Interviewer: The target is human endoribonuclease YbeY: MSLVIRNLQRVIPIRRAPLRSKIEIVRRILGVQKFDLGIICVDNKNIQHINRIYRDRNVPTDVLSFPFHEHLKAGEFPQPDFPDDYNLGDIFLGVEYIFHQCKENEDYNDVLTVTATHGLCHLLGFTHGTEAEWQQMFQKEKAVLDELGRRTGTRLQPLTRGLFGGS

The starting nanobody, numbered sequentially, is: EVQLVESGGGVVQPGGSLRLSCAASGFTLSFARLYWYRQAAGIERELIASITIVGLTYYVDSVKGRFTISRDNSENTMYLQMNSLRAEDTGLYYCAARPPGLSPGSPYWGQGTLVTVSS

Folding the sequences together gives this model.
Amino acid sequence: MSLVIRNLQRVIPIRRAPLRSKIEIVRRILGVQKFDLGIICVDNKNIQHINRIYRDRNVPTDVLSFPFHEHLKAGEFPQPDFPDDYNLGDIFLGVEYIFHQCKENEDYNDVLTVTATHGLCHLLGFTHGTEAEWQQMFQKEKAVLDELGRRTGTRLQPLTRGLFGGS
Amino acid sequence: EVQLVESGGGVVQPGGSLRLSCAASGFTLSFARLYWYRQAAGIERELIASITIVGLTYYVDSVKGRFTISRDNSENTMYLQMNSLRAEDTGLYYCAARPPGLSPGSPYWGQGTLVTVSS
Repeated sequence: MSLVIRNLQRVIPIRRAPLRSKIEIVRRILGVQKFDLGIICVDNKNIQHINRIYRDRNVPTDVLSFPFHEHLKAGEFPQPDFPDDYNLGDIFLGVEYIFHQCKENEDYNDVLTVTATHGLCHLLGFTHGTEAEWQQMFQKEKAVLDELGRRTGTRLQPLTRGLFGGS
Repeated sequence: EVQLVESGGGVVQPGGSLRLSCAASGFTLSFARLYWYRQAAGIERELIASITIVGLTYYVDSVKGRFTISRDNSENTMYLQMNSLRAEDTGLYYCAARPPGLSPGSPYWGQGTLVTVSS
């Protein structure tokens, strides 16, 4: 029942309160507000380390998601057996990586929100390893971001891109 | 090689305290979900406490307010502080850890440390 955002880096100033506010809305849109969620803001060194150890890729990246419910398929809702199972997992948010990839015409806090939303979709079993999976994830991500945008007065684009949407 | 090693178990009187330690090697605890289980004789192992990567805790009702799970990332060690111990707390105590990407059904397990609460 809690969203916790921990900042484990000092390289990029981040404002956790705006991010928390938007991700709380995203959790409500997804119907998962009963589930605990951890977001960990990390620098390039730490996210590269995590990526190397757990994904066998020795590069920094924008987001790494580690679901609590690993057997979940896209569109399924988690079915907890115990109170401890009311947890979606954890999102490592590469705030330094995102800052340096952010374009001049993009709002950094919006890109953080979009990236965290993308990570949250992964925790719910969405993937993009095949074209069908990509389309399913893109549609979900777009629907969530469109609704978030309506509630907050912003225009947000999905991180899941490629052949389908091109943006 | 991945290893979890518990220590700190022993014999204690009712109302006493013990601090269990669980030292990890071969992986870092700082990015893992951490757990303490206990197993009384003839009963299946039960989850009694957990802590997430971000510090969210869970305790089973029978230990809530008496036990505290924690971690020390600089020592790559997790702890269970057990206060106001009761005879019913007697059993084998296991630590477990679930680093990122490991299945919930297949955490790393320690070997267990015995806690006996008796007069």

Designer: Every structure and effect here comes from computational prediction, not measurement.

Interviewer: Binder Phe31 touches target Ile50 and Phe92, and binder Pro100 touches target Tyr54 and Phe66. True or false: F31W with P100L weakens binding.

Designer: False, predicted binding strengthens, and this becomes the baseline. The tryptophan trades target Ile50 for Leu8, while the leucine adds Phe92. Fuller coverage of this hydrophobic patch probably helps.

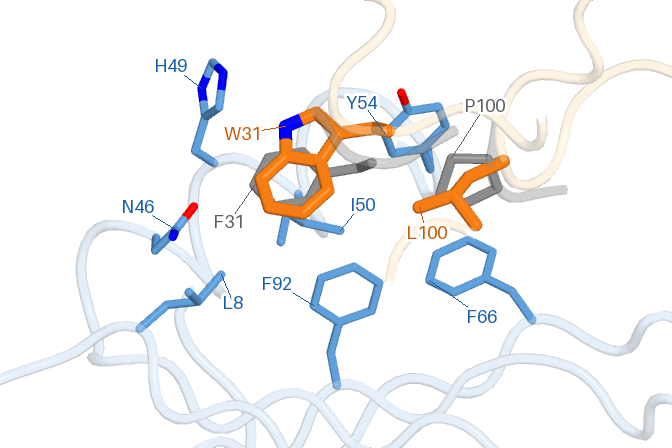
F31W and P100L appear with old side chains gray, new ones orange, and target residues including Leu8, Tyr54 and Phe92 blue. In every panel, a dashed line is a polar contact in that particular model; the discussion ignores those that don't recur across predictions.

Interviewer: Binder Val54 sits against target Val4, Arg6, Gly38 and Ile40. Binder Arg98 bonds to target Glu70 and Phe68's backbone, and binder Pro104 grazes that glutamate. Are V54M, R98H and P104Y worth keeping?

Designer: No, predicted binding falls sharply, with no reliable pose. Methionine may crowd the target's strands, but no mutation can be singled out.

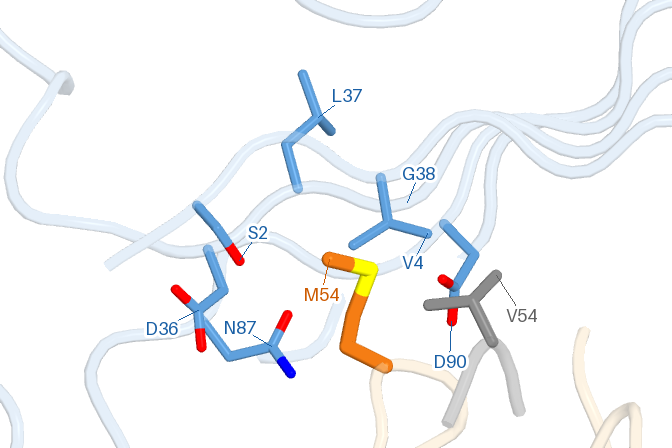
V54M is shown with target Val4, Asp36 and Gly38.

Interviewer: Binder Arg33 salt-bridges target Asp90 and contacts Phe66 and Phe68. Binder Tyr58 meets target Pro83 and Asp84, and binder Leu100 covers the hydrophobic patch. Are R33L, Y58K and L100Y an improvement or a liability?

Designer: A predicted liability. The lysine pairs with target Asp36 and the tyrosine hydrogen-bonds Asp90, but binder Leu33 keeps only target Phe68. Losing the arginine's polar bonds may outweigh those gains.

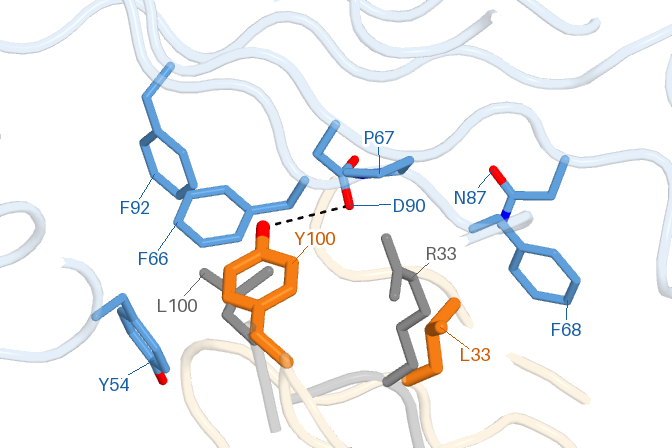
L100Y and R33L are shown with target Phe66, Phe68 and Asp90.

Interviewer: Binder Trp31 and Leu100 share target Phe92. Should I expect W31Y with L100P to leave binding intact, or change it?

Designer: Expect a change for the worse. The tyrosine touches target Ile50 instead of Leu8, and the proline misses Phe92, plausibly leaving the patch less covered.

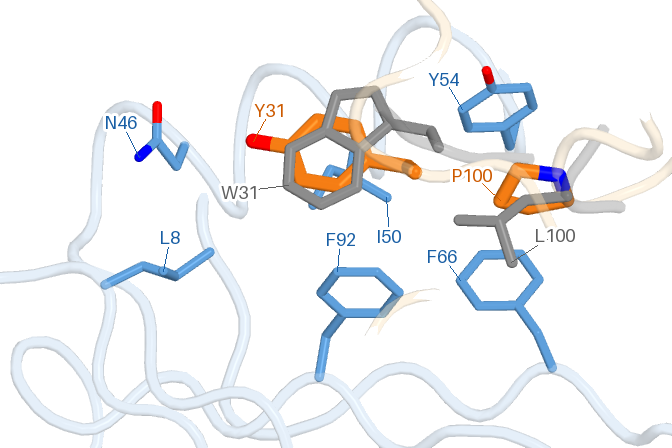
W31Y and L100P are shown with target Leu8, Ile50 and Phe92.

Interviewer: Do W31T, R33L and L100I, replacing those same residues and the partner of target Asp90, render the binder less effective?

Designer: Yes, far less in the prediction, and no dependable pose emerges. Shrinking an aromatic while removing a salt bridge may sacrifice too much.

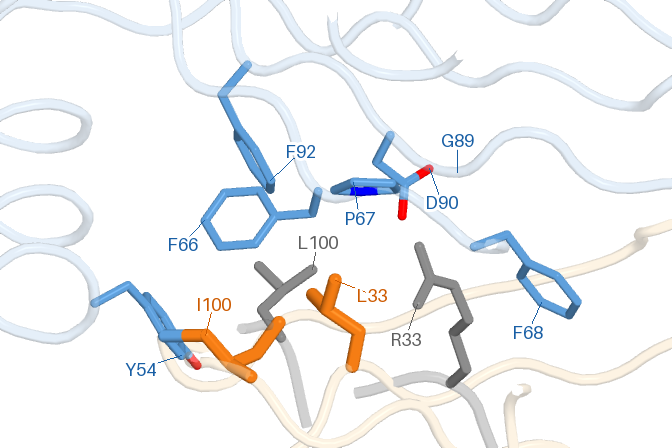
R33L and L100I are shown with target Phe66, Asp90 and Phe92.

Interviewer: Binder Ala32 has no steady contact, while binder Leu56 touches target Val4 and Asp36. True or false: A32N and L56I, with L100P at the patch, weaken binding.

Designer: True, as modelled. The asparagine brushes target Tyr54 and the isoleucine keeps the same partners. Proline again loses target Phe92, and binder Arg98 loses its backbone bond, which could explain the decline.

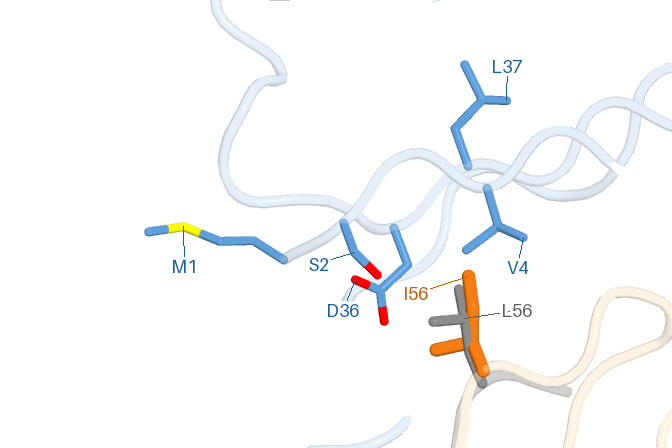
L56I is shown with target Val4 and Asp36.

Interviewer: Binder Arg33 and Ile53 contact target Asp90, and binder Gly101 skims target Phe66. Would R33L, I53Y and G101M be worth adopting?

Designer: No, computed binding drops steeply. Without a trustworthy pose, I can only suspect crowding and the loss of that aspartate's polar partner.

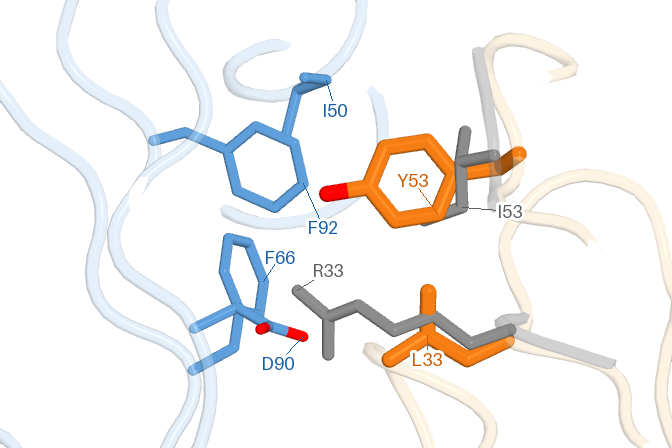
I53Y and R33L are shown with target Asp90 and Phe92, the old binder laid onto the new pose.

Interviewer: R33A, V54I and L100V alter the residues facing target Asp90, the Val4 strand and the hydrophobic patch. Improvement or liability?

Designer: A large predicted liability, with no credible pose. Alanine cannot replace arginine's bonds and valine shortens leucine's reach, though the cause remains uncertain.

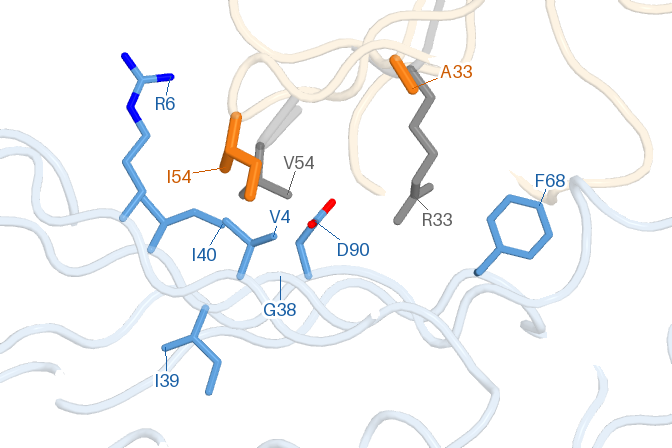
V54I and R33A are shown with target Val4, Ile40 and Asp90.

Interviewer: Binder Trp31 touches target Leu8 and Phe92; binder Tyr58 and Pro104 lie by target Asp84 and Glu70, respectively. Should W31Y, Y58K and P104I change binding?

Designer: They leave predicted binding about intact. On the target, the tyrosine hydrogen-bonds Asn46, the lysine pairs with Asp36, and the isoleucine meets Phe68 and Asp85. Gains may offset losses such as Leu8, and the baseline stays.

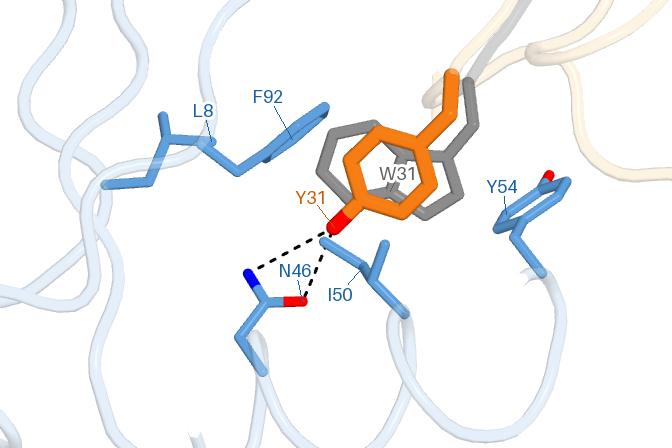
W31Y is shown with target Asn46, Ile50 and Phe92.

Interviewer: Binder Leu102 has no steady partner, while binder Trp31 and Leu56 reach target Leu8 and Val4, respectively. True or false: W31F, L56I and L102M weaken binding.

Designer: False; modelled binding barely shifts, and the variant isn't kept. The phenylalanine holds target Phe92, the isoleucine retains its partners, and the methionine's backbone bonds to target Glu70. These conservative swaps seem tolerated.

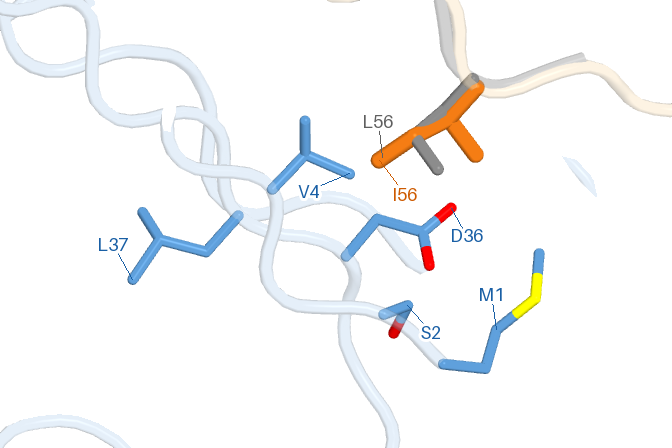
L56I is shown with target Ser2, Val4 and Asp36.

Interviewer: Binder Val54 rests on the strands around target Gly38, and binder Tyr58 on target Pro83 and Asp84. Is V54I with Y58E worth keeping?

Designer: No, predicted binding declines greatly, leaving the pose uncertain. Target Asp36 and Asp84 may repel glutamate, or isoleucine may be too bulky.

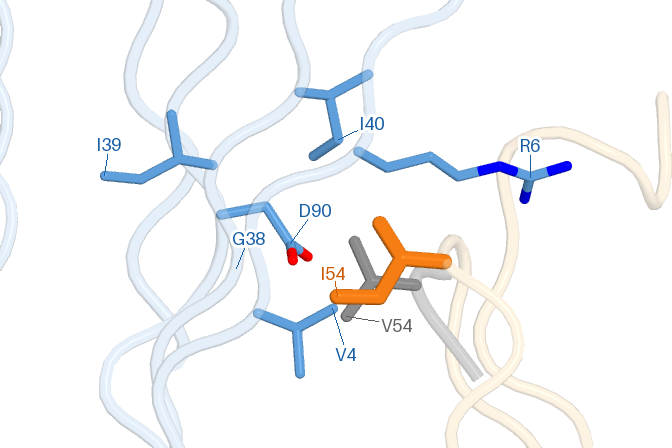
V54I is shown with target Val4, Gly38 and Ile40.

Interviewer: Take W31F and L100P, both at target Phe92, with P104S beside target Glu70. Do they help or hurt?

Designer: They hurt predicted binding, although the serine bonds to target Glu70 and His71. Proline again gives up target Phe92. Since W31F is tolerated in an earlier variant, L100P is the likelier cause.

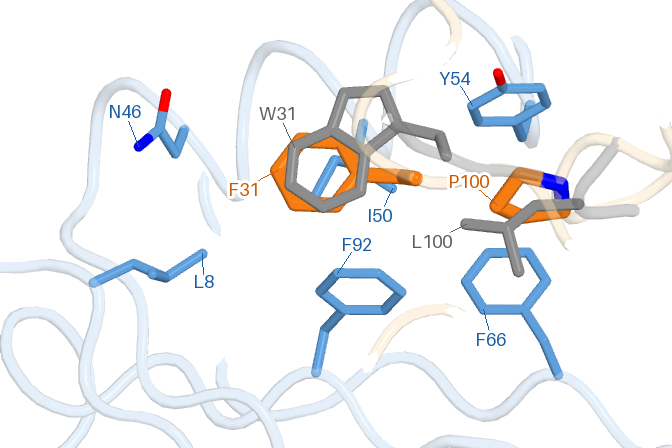
W31F and L100P are shown with target Tyr54, Phe66 and Phe92.

Interviewer: Binder Thr52 just reaches target Asn87, and binder Tyr58 lies against target Pro83 and Asp84. Should I expect T52H with Y58R to change binding?

Designer: Expect it to get much worse. The histidine hydrogen-bonds target Asn87 and the arginine salt-bridges Asp36, while binder Arg98 loses its backbone bond. The contacts don't explain so large a drop.

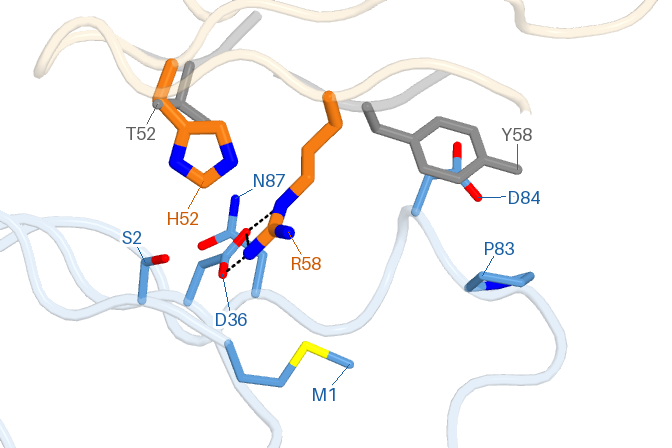
Y58R and T52H are shown with target Asp36, Asp84 and Asn87.

Interviewer: Binder Arg33 and Ile53 meet target Asp90, and binder Tyr58 meets the target's Pro83 and Asp84. Do R33Y, I53V and Y58K make the binder less effective?

Designer: No, it is predicted to be more effective, and becomes the baseline. The tyrosine hydrogen-bonds target Asp90 and rests on Phe68, apparently filling arginine's role. The valine still touches that aspartate, and the lysine salt-bridges target Asp36. No mutation earns the credit alone.

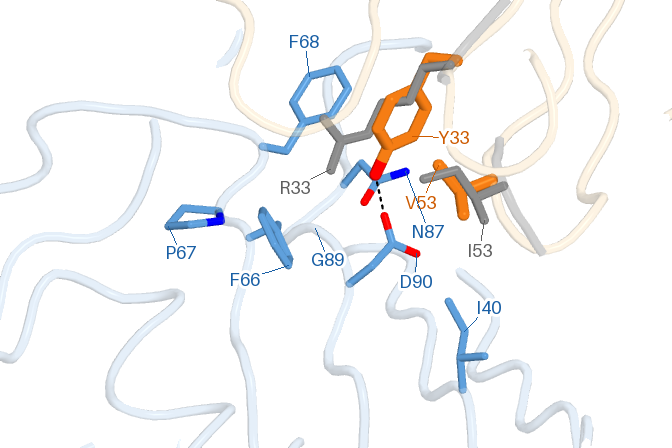
R33Y and I53V are shown with target Phe68 and Asp90.

Interviewer: Binder Thr28 lacks a steady contact, binder Val53 touches target Asp90, and binder Ser103 grazes target Glu70. True or false: T28S, V53I and S103G weaken binding.

Designer: False; computed binding hardly moves, so the baseline stands. The isoleucine adds a backbone bond to target Arg6, but little else changes, suggesting either side chain fits there.

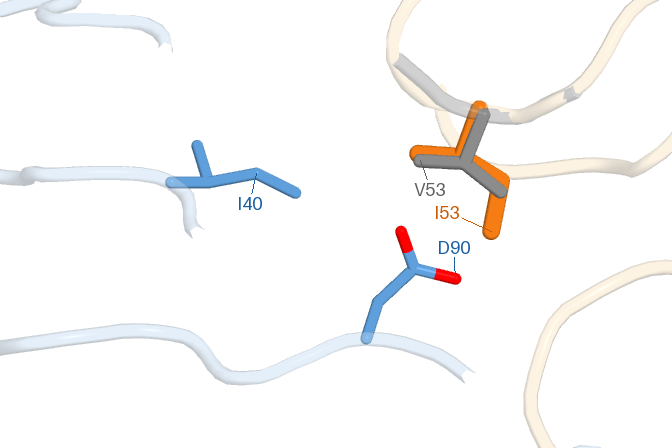
V53I is shown with target Ile40 and Asp90.

Interviewer: Binder Gly55 has no regular partner, while binder Pro104 and, faintly, Leu102 touch target Glu70. Would G55D, L102K and P104I be worth keeping?

Designer: Yes, predicted binding improves, and they are kept. The aspartate salt-bridges target Arg6, and the isoleucine meets target Phe68. Its backbone and binder Ser103 both bond to target Glu70, while the lysine makes no lasting contact. Charge pairing and added packing may both contribute.

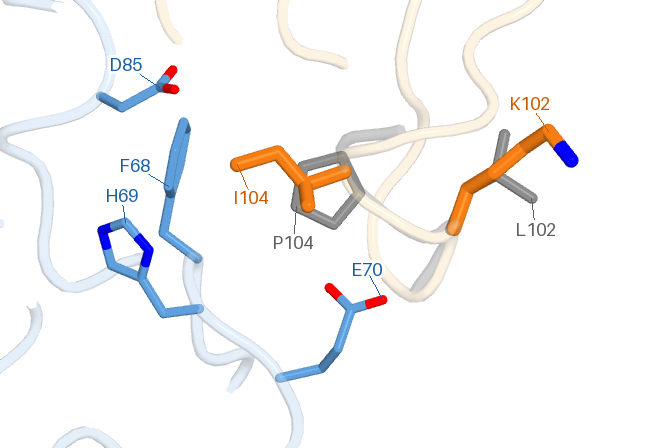
P104I and L102K are shown with target Phe68 and Glu70.

Interviewer: Which design is best overall?

Designer: The one carrying F31W, R33Y, I53V, G55D, Y58K, P100L, L102K and P104I, with a confident pose and far better predicted binding than the start: EVQLVESGGGVVQPGGSLRLSCAASGFTLSWAYLYWYRQAAGIERELIASITVVDLTKYVDSVKGRFTISRDNSENTMYLQMNSLRAEDTGLYYCAARPLGKSIGSPYWGQGTLVTVSS

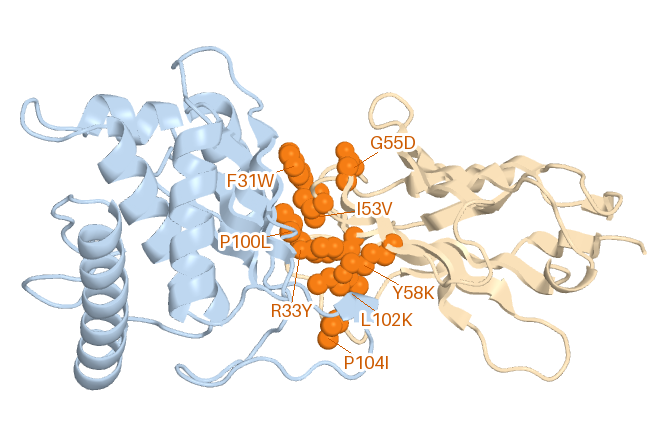
The final complex shows the target pale blue and the binder pale orange, with mutated side chains as orange spheres.

Interviewer: What does this target want from a binder?

Designer: The predictions favor an aromatic at binder position 31 in CDR1 and leucine at 100 in CDR3, together covering target Leu8, Tyr54, Phe66 and Phe92. Binder position 33 suits a side chain, such as tyrosine, that both bonds to target Asp90 and touches Phe68, a ring binder Ile104 also reaches. In CDR2, they favor compact Val54 against the strands, with binder Asp55 and Lys58 opposite target Arg6 and Asp36.

They disfavor proline at binder position 100, leucine or alanine at 33, larger residues at 54, glutamate at 58, and T52H with Y58R. Because the mutations all come in groups, each preference remains an inference.